# A nanobody against a PqqD family protein

The target is a PqqD family protein from Geodermatophilus. Its binding site consists mostly of strands, together with neighboring loops and a short stretch of helix.

Target sequence: MTDVLAIEPQGEHQFVVRMSRREETAESWSNLSPGILDDLGVREDDEEVLVRRTVAYLLEHQDVADFPDVVELEDVVATYADYLDVIRSATSR

Starting nanobody: EVQLVESGGGLVQTGDSLRLSCAASGSTSSIALHAWFRQAPGKQRELVARVISDDNIYYADFAKVRFTISRDTAKQTVYLQMSSLRPEDTAVYYCAVLARGVLYWGQGTQVTVSS

A model of the two together, with the target as the first chain:
């Protein structure tokens, strides 16, 4: 089981995600494309929640050992056809 | 593992330029992202710039016009060219890289801009 330990904002629409796997930590950099944020109706206050849900989604499709160092939302959308539908159904405002 | 050594800091005057260098060694072929951060006294560390690829570069608003991040892959070195320096740029500047799930940090180099 991989746990998200922290999500730290780095600047406009950018986050470092720290994850735990067994006894090890791993870090990944997330970039939230403004166009995707607009499509989802996600405001700045809700970007951390979006990052958390995106990481959880990706962990259902890959092991932490293969988790990408850099996550671009545009790449997630392009790679996983149901990603936007999953995020929209889980997002609550 | 990746080891990072920053250099190029110092005391300069308002309006001057400086180029910071970050030499990387170790397992450098796995680096996915290079970044520069800075931390002024009493403030939180903040991102200055980061590069993922030649077409994927980000600058913080305060850096957009005056600073340039670049890489020399032959030397395994990342640079931060700073121009038109102001007293508010005074900080310890840190190089960072993300490689294989680990964010590595340099020791920092002090930049002091006098008015």

Residues are numbered sequentially along each chain, without an antibody numbering scheme. Every structure and outcome here reflects a prediction model's assessment of the interface rather than an experiment.

The site offers nonpolar surface at Trp29 and Val70, amides at Gln14 and Asn31, and acids at Glu12, Glu27, Asp69 and Glu72. The nanobody meets it with framework residues and its binding loops, CDR1, CDR2 and CDR3. All edits are in the nanobody, and each mutant is built on and compared with the best design so far.

## The surface from Gln14 to Trp29

The first mutant has leucine in place of Tyr58, a CDR2 residue that rests against the target's Gln14. It outperforms the starting design in silico, and the edit is kept. Leu58 touches both Glu12 and Gln14 of the target. Elsewhere, nanobody Leu47 reaches target Gln14, Leu103 reaches target Val16, and Asp61 forms a backbone hydrogen bond with target Glu12, while Arg50 loses its bond to target Asn31. The smaller side chain may let the surfaces settle together more closely.

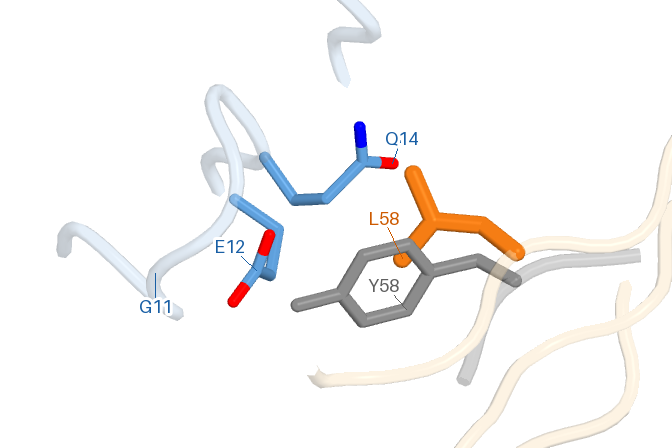
Leucine in place of Tyr58 near target Gly11, Glu12 and Gln14, with the old side chain gray, the new one orange and target residues blue. Only one of the repeated predictions is pictured each time, with dashes for its possible hydrogen bonds; the discussion ignores those that don't recur across predictions.

Phenylalanine in place of Leu33 changes a CDR1 residue that lies against the target's Trp29 and Val70. Predicted affinity is much lower, and the model finds no reliable binding arrangement. Both side chains are hydrophobic, so the likely problem is fitting a rigid ring into a space that suits leucine.

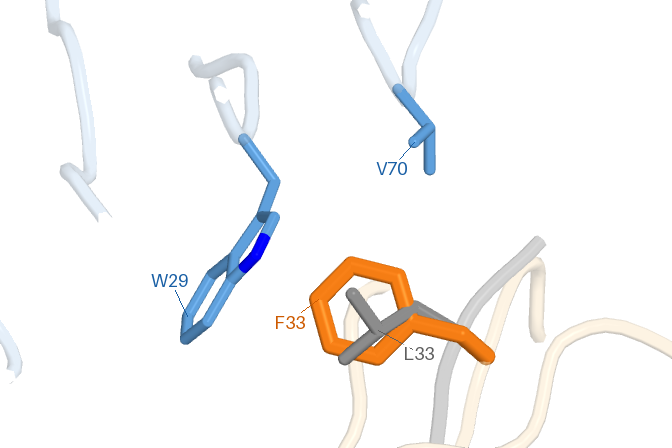
Phenylalanine in place of Leu33, with target Trp29 and Val70.

## CDR3 and the neighborhood of Asp69

One mutant combines tyrosine in place of Leu58, alanine in place of Leu98 and lysine in place of Gly101. Leu58 touches target Glu12 and Gln14. In CDR3, Leu98 nestles against target Glu27, Ser28, Trp29 and Asp69, and Gly101 makes backbone hydrogen bonds with Glu27 and Asp69. The combination is predicted to be severely damaging, with no dependable placement on the target. Alanine could leave a cavity at position 98, but the effects of the edits cannot be separated.

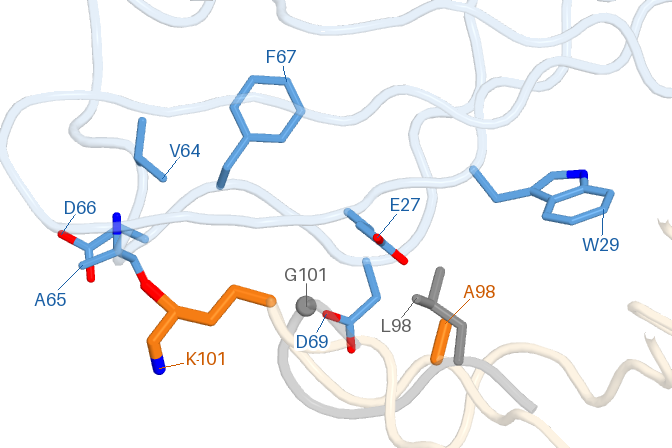
Lysine in place of Gly101 and alanine in place of Leu98, with target Glu27, Trp29, Val64 to Phe67 and Asp69.

Asparagine in place of Ser30 alters a CDR1 residue that only grazes the target's Asp69. The edit is predicted to be tolerated, with no clear gain, and is not kept. Asn30 is just as peripheral, which probably explains the indifference.

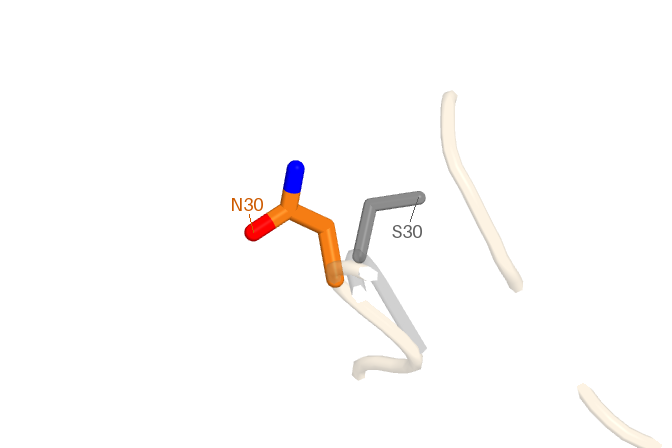
Asparagine in place of Ser30, with no target residue close enough to be drawn.

Isoleucine in place of Arg100 changes a CDR3 residue that makes a backbone hydrogen bond with the target's Asp69. This mutant is expected to be a far weaker binder, and its position on the target becomes uncertain. A backbone bond alone does not explain this. Isoleucine's branching may distort the loop, or the positive charge may matter near an acidic surface.

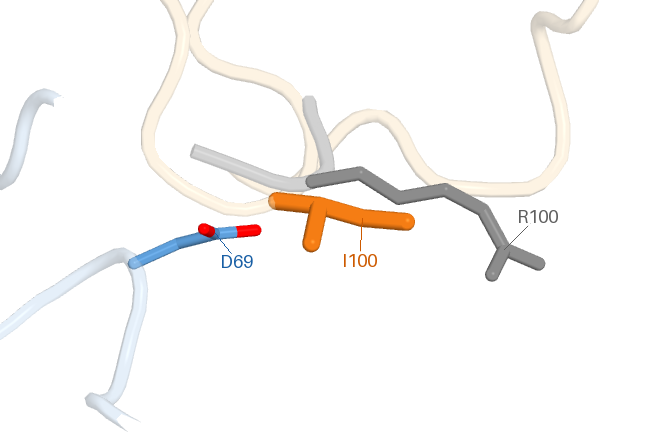
Isoleucine in place of Arg100, overlaid on the earlier design's pose, with target Asp69.

Arginine in place of Leu98 alters the side chain seated among the target's Glu27, Ser28, Trp29 and Asp69. The mutant underperforms badly in silico and yields no convincing complex. Despite the nearby acids, this spot seems to need compact nonpolar packing, which a long, charged side chain supplies poorly.

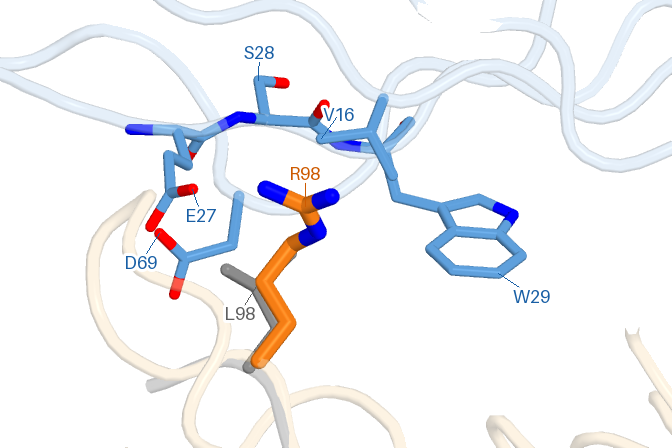
Arginine in place of Leu98, overlaid on the earlier design's pose, with target Val16, Glu27, Ser28, Trp29 and Asp69.

## Contacts along the strands

Glycine in place of Leu58, isoleucine in place of Tyr59 and glutamine in place of Leu103 come together. Leu58 touches target Glu12 and Gln14, and Tyr59 only brushes Glu12. Leu103, in CDR3, covers target Val16 and makes a backbone hydrogen bond with Glu27. Predicted affinity is far lower, and no binding mode is well supported. Lost packing at position 58 and a polar group beside target Val16 are both plausible causes, but no edit is isolated.

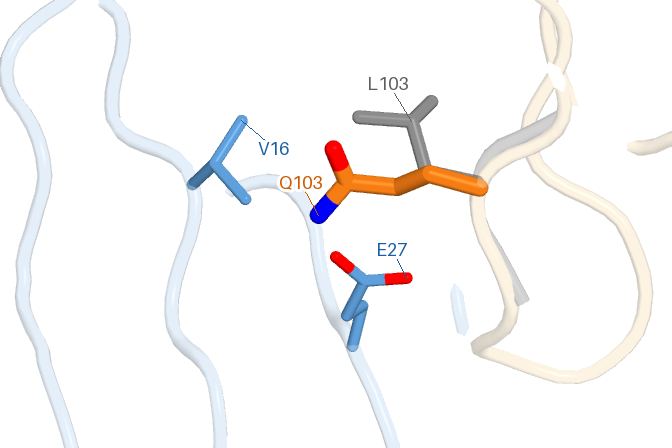
Glutamine in place of Leu103, overlaid on the earlier design's pose, with target Val16 and Glu27.

Tyrosine in place of Arg50 changes a CDR2 residue that hydrogen-bonds to the target's Gln14 and lies along Trp29. The edit is predicted to be highly damaging, leaving the model unsure where the nanobody sits. A broad, stiff ring may not fit where the flexible arginine does.

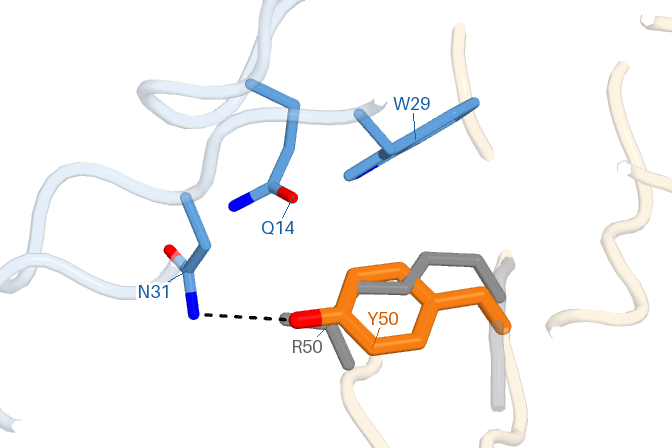
Tyrosine in place of Arg50, with target Gln14, Trp29 and Asn31.

Glutamine in place of Leu33 returns to the contact with the target's Trp29 and Val70. The mutant is expected to bind much more weakly and has no credible docked structure. Burying an amide against nonpolar surface is probably costly. Together with the phenylalanine mutant, this suggests that both shape and hydrophobicity matter here.

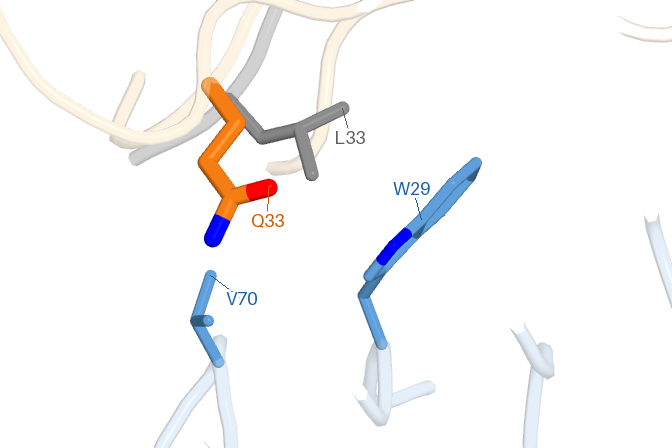
Glutamine in place of Leu33, overlaid on the earlier design's pose, with target Trp29 and Val70.

## The loops at Glu12 and Phe67

Another mutant has lysine in place of Leu58, lysine in place of Gly101 and threonine in place of Val102. Leu58 touches target Glu12 and Gln14, Gly101 makes backbone bonds with target Glu27 and Asp69, and Val102, in CDR3, hardly meets Glu27. Predicted affinity is higher, and all three edits are carried forward.

Lys58 hydrogen-bonds to the backbone of target Glu12 and still touches Gln14. Lys101 keeps glycine's backbone bonds, lies against target Ala26, Ala65, Phe67 and Asp69, and hydrogen-bonds to the backbone of Ala65 and Phe67. Thr102 stays marginal. Nanobody Lys64 gains a salt bridge with target Glu12, Arg50 regains target Asn31, and Leu103 adds packing with target Glu27. Nanobody Leu33, Leu47 and Asp61 lose their links to target Val70, Gln14 and Glu12, respectively.

The lysines plausibly help by offering amino groups to backbone carbonyls, though the credit cannot be divided. Lys101 therefore seems unlikely to be the sole cause of the loss in the earlier mutant containing it.

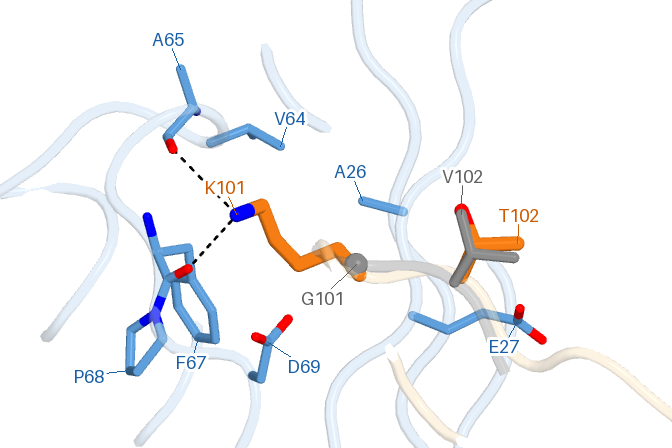
Lysine in place of Gly101 and threonine in place of Val102, with target Ala26, Glu27, Val64, Ala65 and Phe67 to Asp69.

Asparagine in place of Lys101 shortens the side chain that reaches the backbone of target Ala65 and Phe67. The mutant underperforms the best design so far by a wide margin in silico. The nanobody shifts, leaving Asn101 in only faint contact with target Glu27. Asparagine probably cannot span the gap, although that does not explain the loss of backbone bonds that even glycine makes.

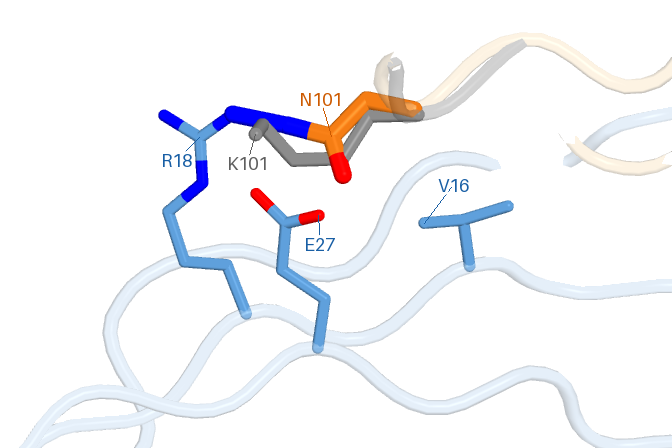
Asparagine in place of Lys101, with the earlier binder overlaid on the new pose, near target Val16, Arg18 and Glu27.

## Around Glu27 and Trp29

Arginine in place of Lys58, tyrosine in place of Leu98 and glutamine in place of Leu103 form one mutant. Lys58 engages target Glu12 and Gln14, Leu98 touches target Glu27, Ser28 and Asp69, and Leu103 covers target Val16 and Glu27. It is expected to be a much weaker binder, and the model cannot place it with confidence. Every mutant that replaces Leu98 or introduces Gln103 fares poorly, so either edit could be responsible, and Arg58 is not cleared.

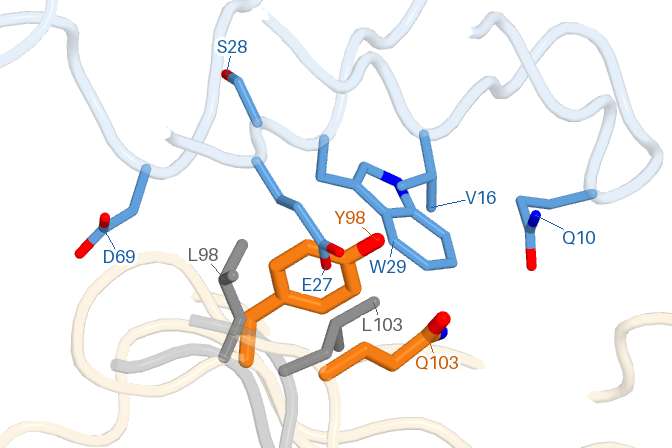
Tyrosine in place of Leu98 and glutamine in place of Leu103, with target Gln10, Val16, Glu27, Ser28, Trp29 and Asp69.

Asparagine in place of Arg50 changes the residue that bonds to the target's Gln14 and Asn31 and lies along Trp29. Predicted affinity is essentially unchanged, and arginine stays. Asn50 retains only the bond to target Gln14, and nanobody Lys58 loses its bond to the target's Glu12 backbone. Positive charge appears dispensable at position 50, which supports shape as the problem with tyrosine.

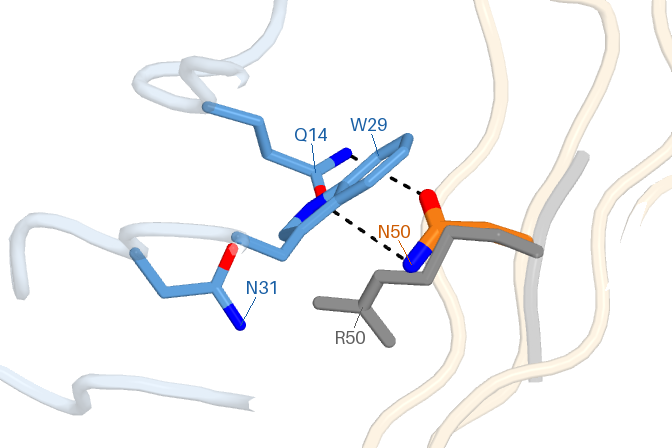
Asparagine in place of Arg50, with target Gln14, Trp29 and Asn31.

Tyrosine in place of Leu103 alters the side chain covering the target's Val16 and Glu27. The edit is predicted to be very damaging, and no trustworthy complex emerges. Either the ring or its hydroxyl could be hard to accommodate.

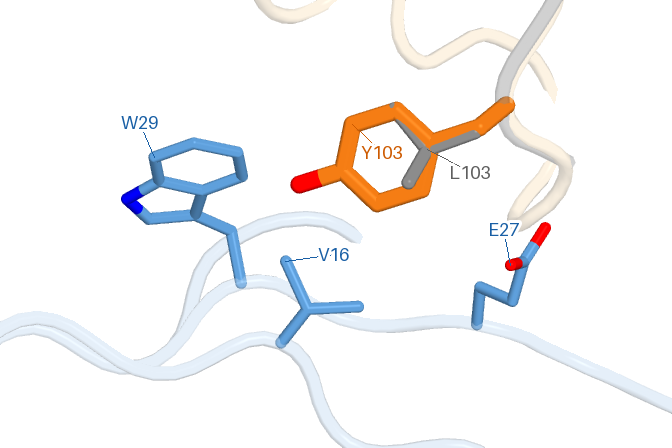
Tyrosine in place of Leu103, overlaid on the earlier design's pose, with target Val16, Glu27 and Trp29.

Phenylalanine in place of Leu103 changes the same contact with the target's Val16 and Glu27. This edit is predicted to be advantageous and joins the best design so far. Phe103 preserves leucine's packing and backbone bond to target Glu27 while also reaching Trp29. The ring evidently fits, so tyrosine's hydroxyl probably clashes or is buried without a partner.

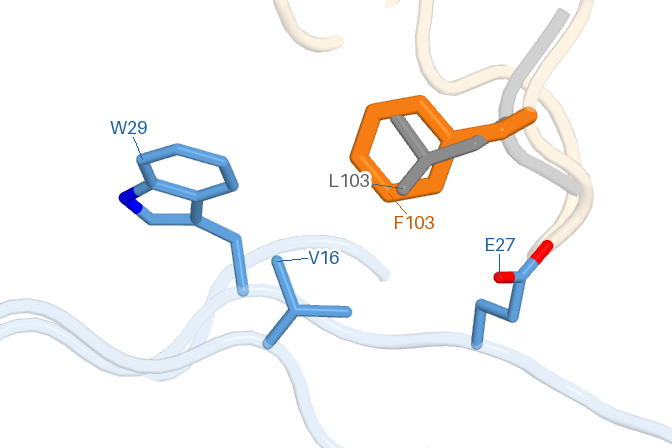
Phenylalanine in place of Leu103, with target Val16, Glu27 and Trp29.

## Charged edges of the site

Glutamate in place of Lys101 reverses the charge that reaches the backbone of target Ala65 and Phe67. Predicted affinity is lower, and lysine stays. Glu101 forms a salt bridge with target Arg21 and keeps the Ala26 contact and the backbone bonds with Glu27 and Asp69, but it loses Ala65 and Phe67. A carboxylate cannot donate hydrogen bonds to carbonyls, and the salt bridge apparently does not make up the difference.

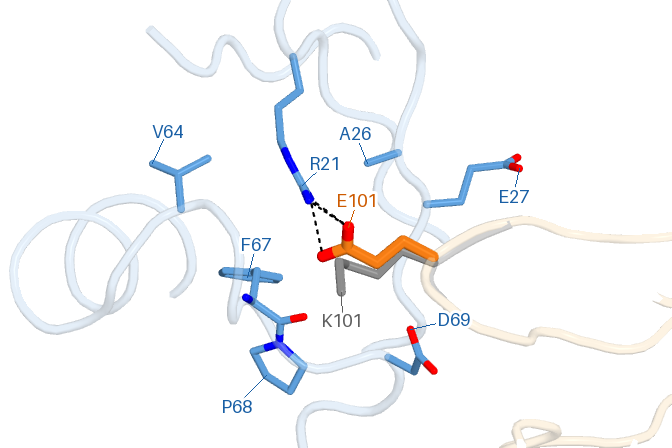
Glutamate in place of Lys101, with target Arg21, Ala26, Glu27, Val64 and Phe67 to Asp69.

Histidine in place of Tyr59 changes a CDR2 residue that only skims the target's Glu12. The mutant performs about equally in silico and is not adopted. His59 is just as marginal, so the exchange probably matters little to the interface.

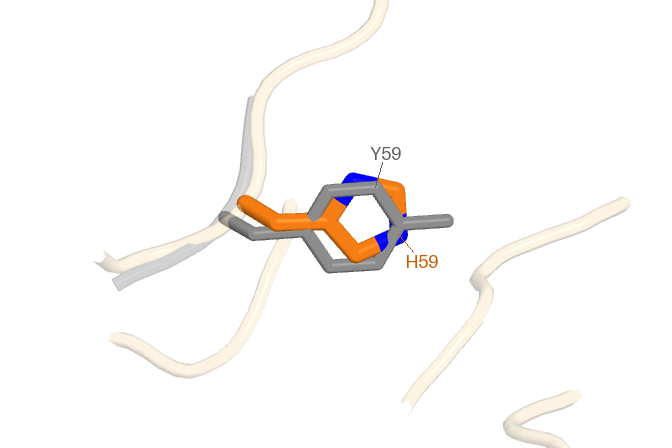
Histidine in place of Tyr59, with no target residue close enough to be drawn.

## The complex as a whole

The best design overall differs from the start at Lys58, Lys101, Thr102 and Phe103. It far outperforms the starting nanobody in silico, and its interface is predicted with confidence.

Final nanobody: EVQLVESGGGLVQTGDSLRLSCAASGSTSSIALHAWFRQAPGKQRELVARVISDDNIKYADFAKVRFTISRDTAKQTVYLQMSSLRPEDTAVYYCAVLARKTFYWGQGTQVTVSS

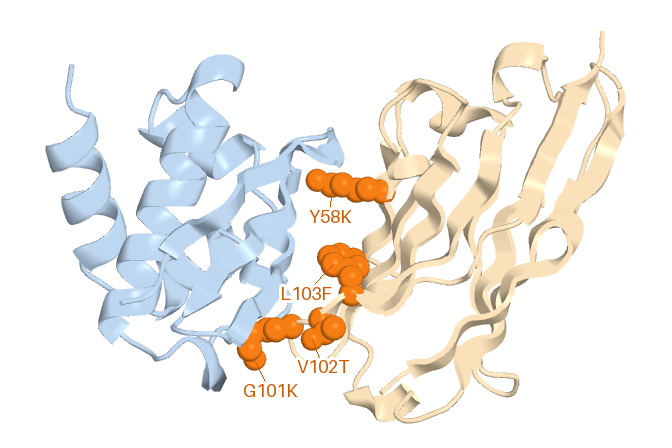
The final complex, with the target pale blue, the nanobody pale orange and side chains that differ from the start as orange spheres.

The predictions favor a close-fitting nonpolar center. Nanobody Leu33, Phe37, Leu47 and Phe103 gather around target Trp29, with Leu98 alongside on target Glu27, Ser28 and Asp69. Leucine is preferred to every alternative tried at positions 33 and 98, while position 103 does best with a ring lacking a hydroxyl.

Around this center, they favor long, positively charged side chains: Lys101 reaching the backbone of target Ala65 and Phe67, Lys58 and Lys64 at target Glu12, and arginine retained at position 100. Position 50 accepts arginine or asparagine, both of which bond to target Gln14. Positions 30 and 59 tolerate the conservative changes tried.

The predictions disfavor phenylalanine or glutamine at 33, tyrosine at 50 or 103, arginine at 98, isoleucine at 100, and asparagine or glutamate at 101.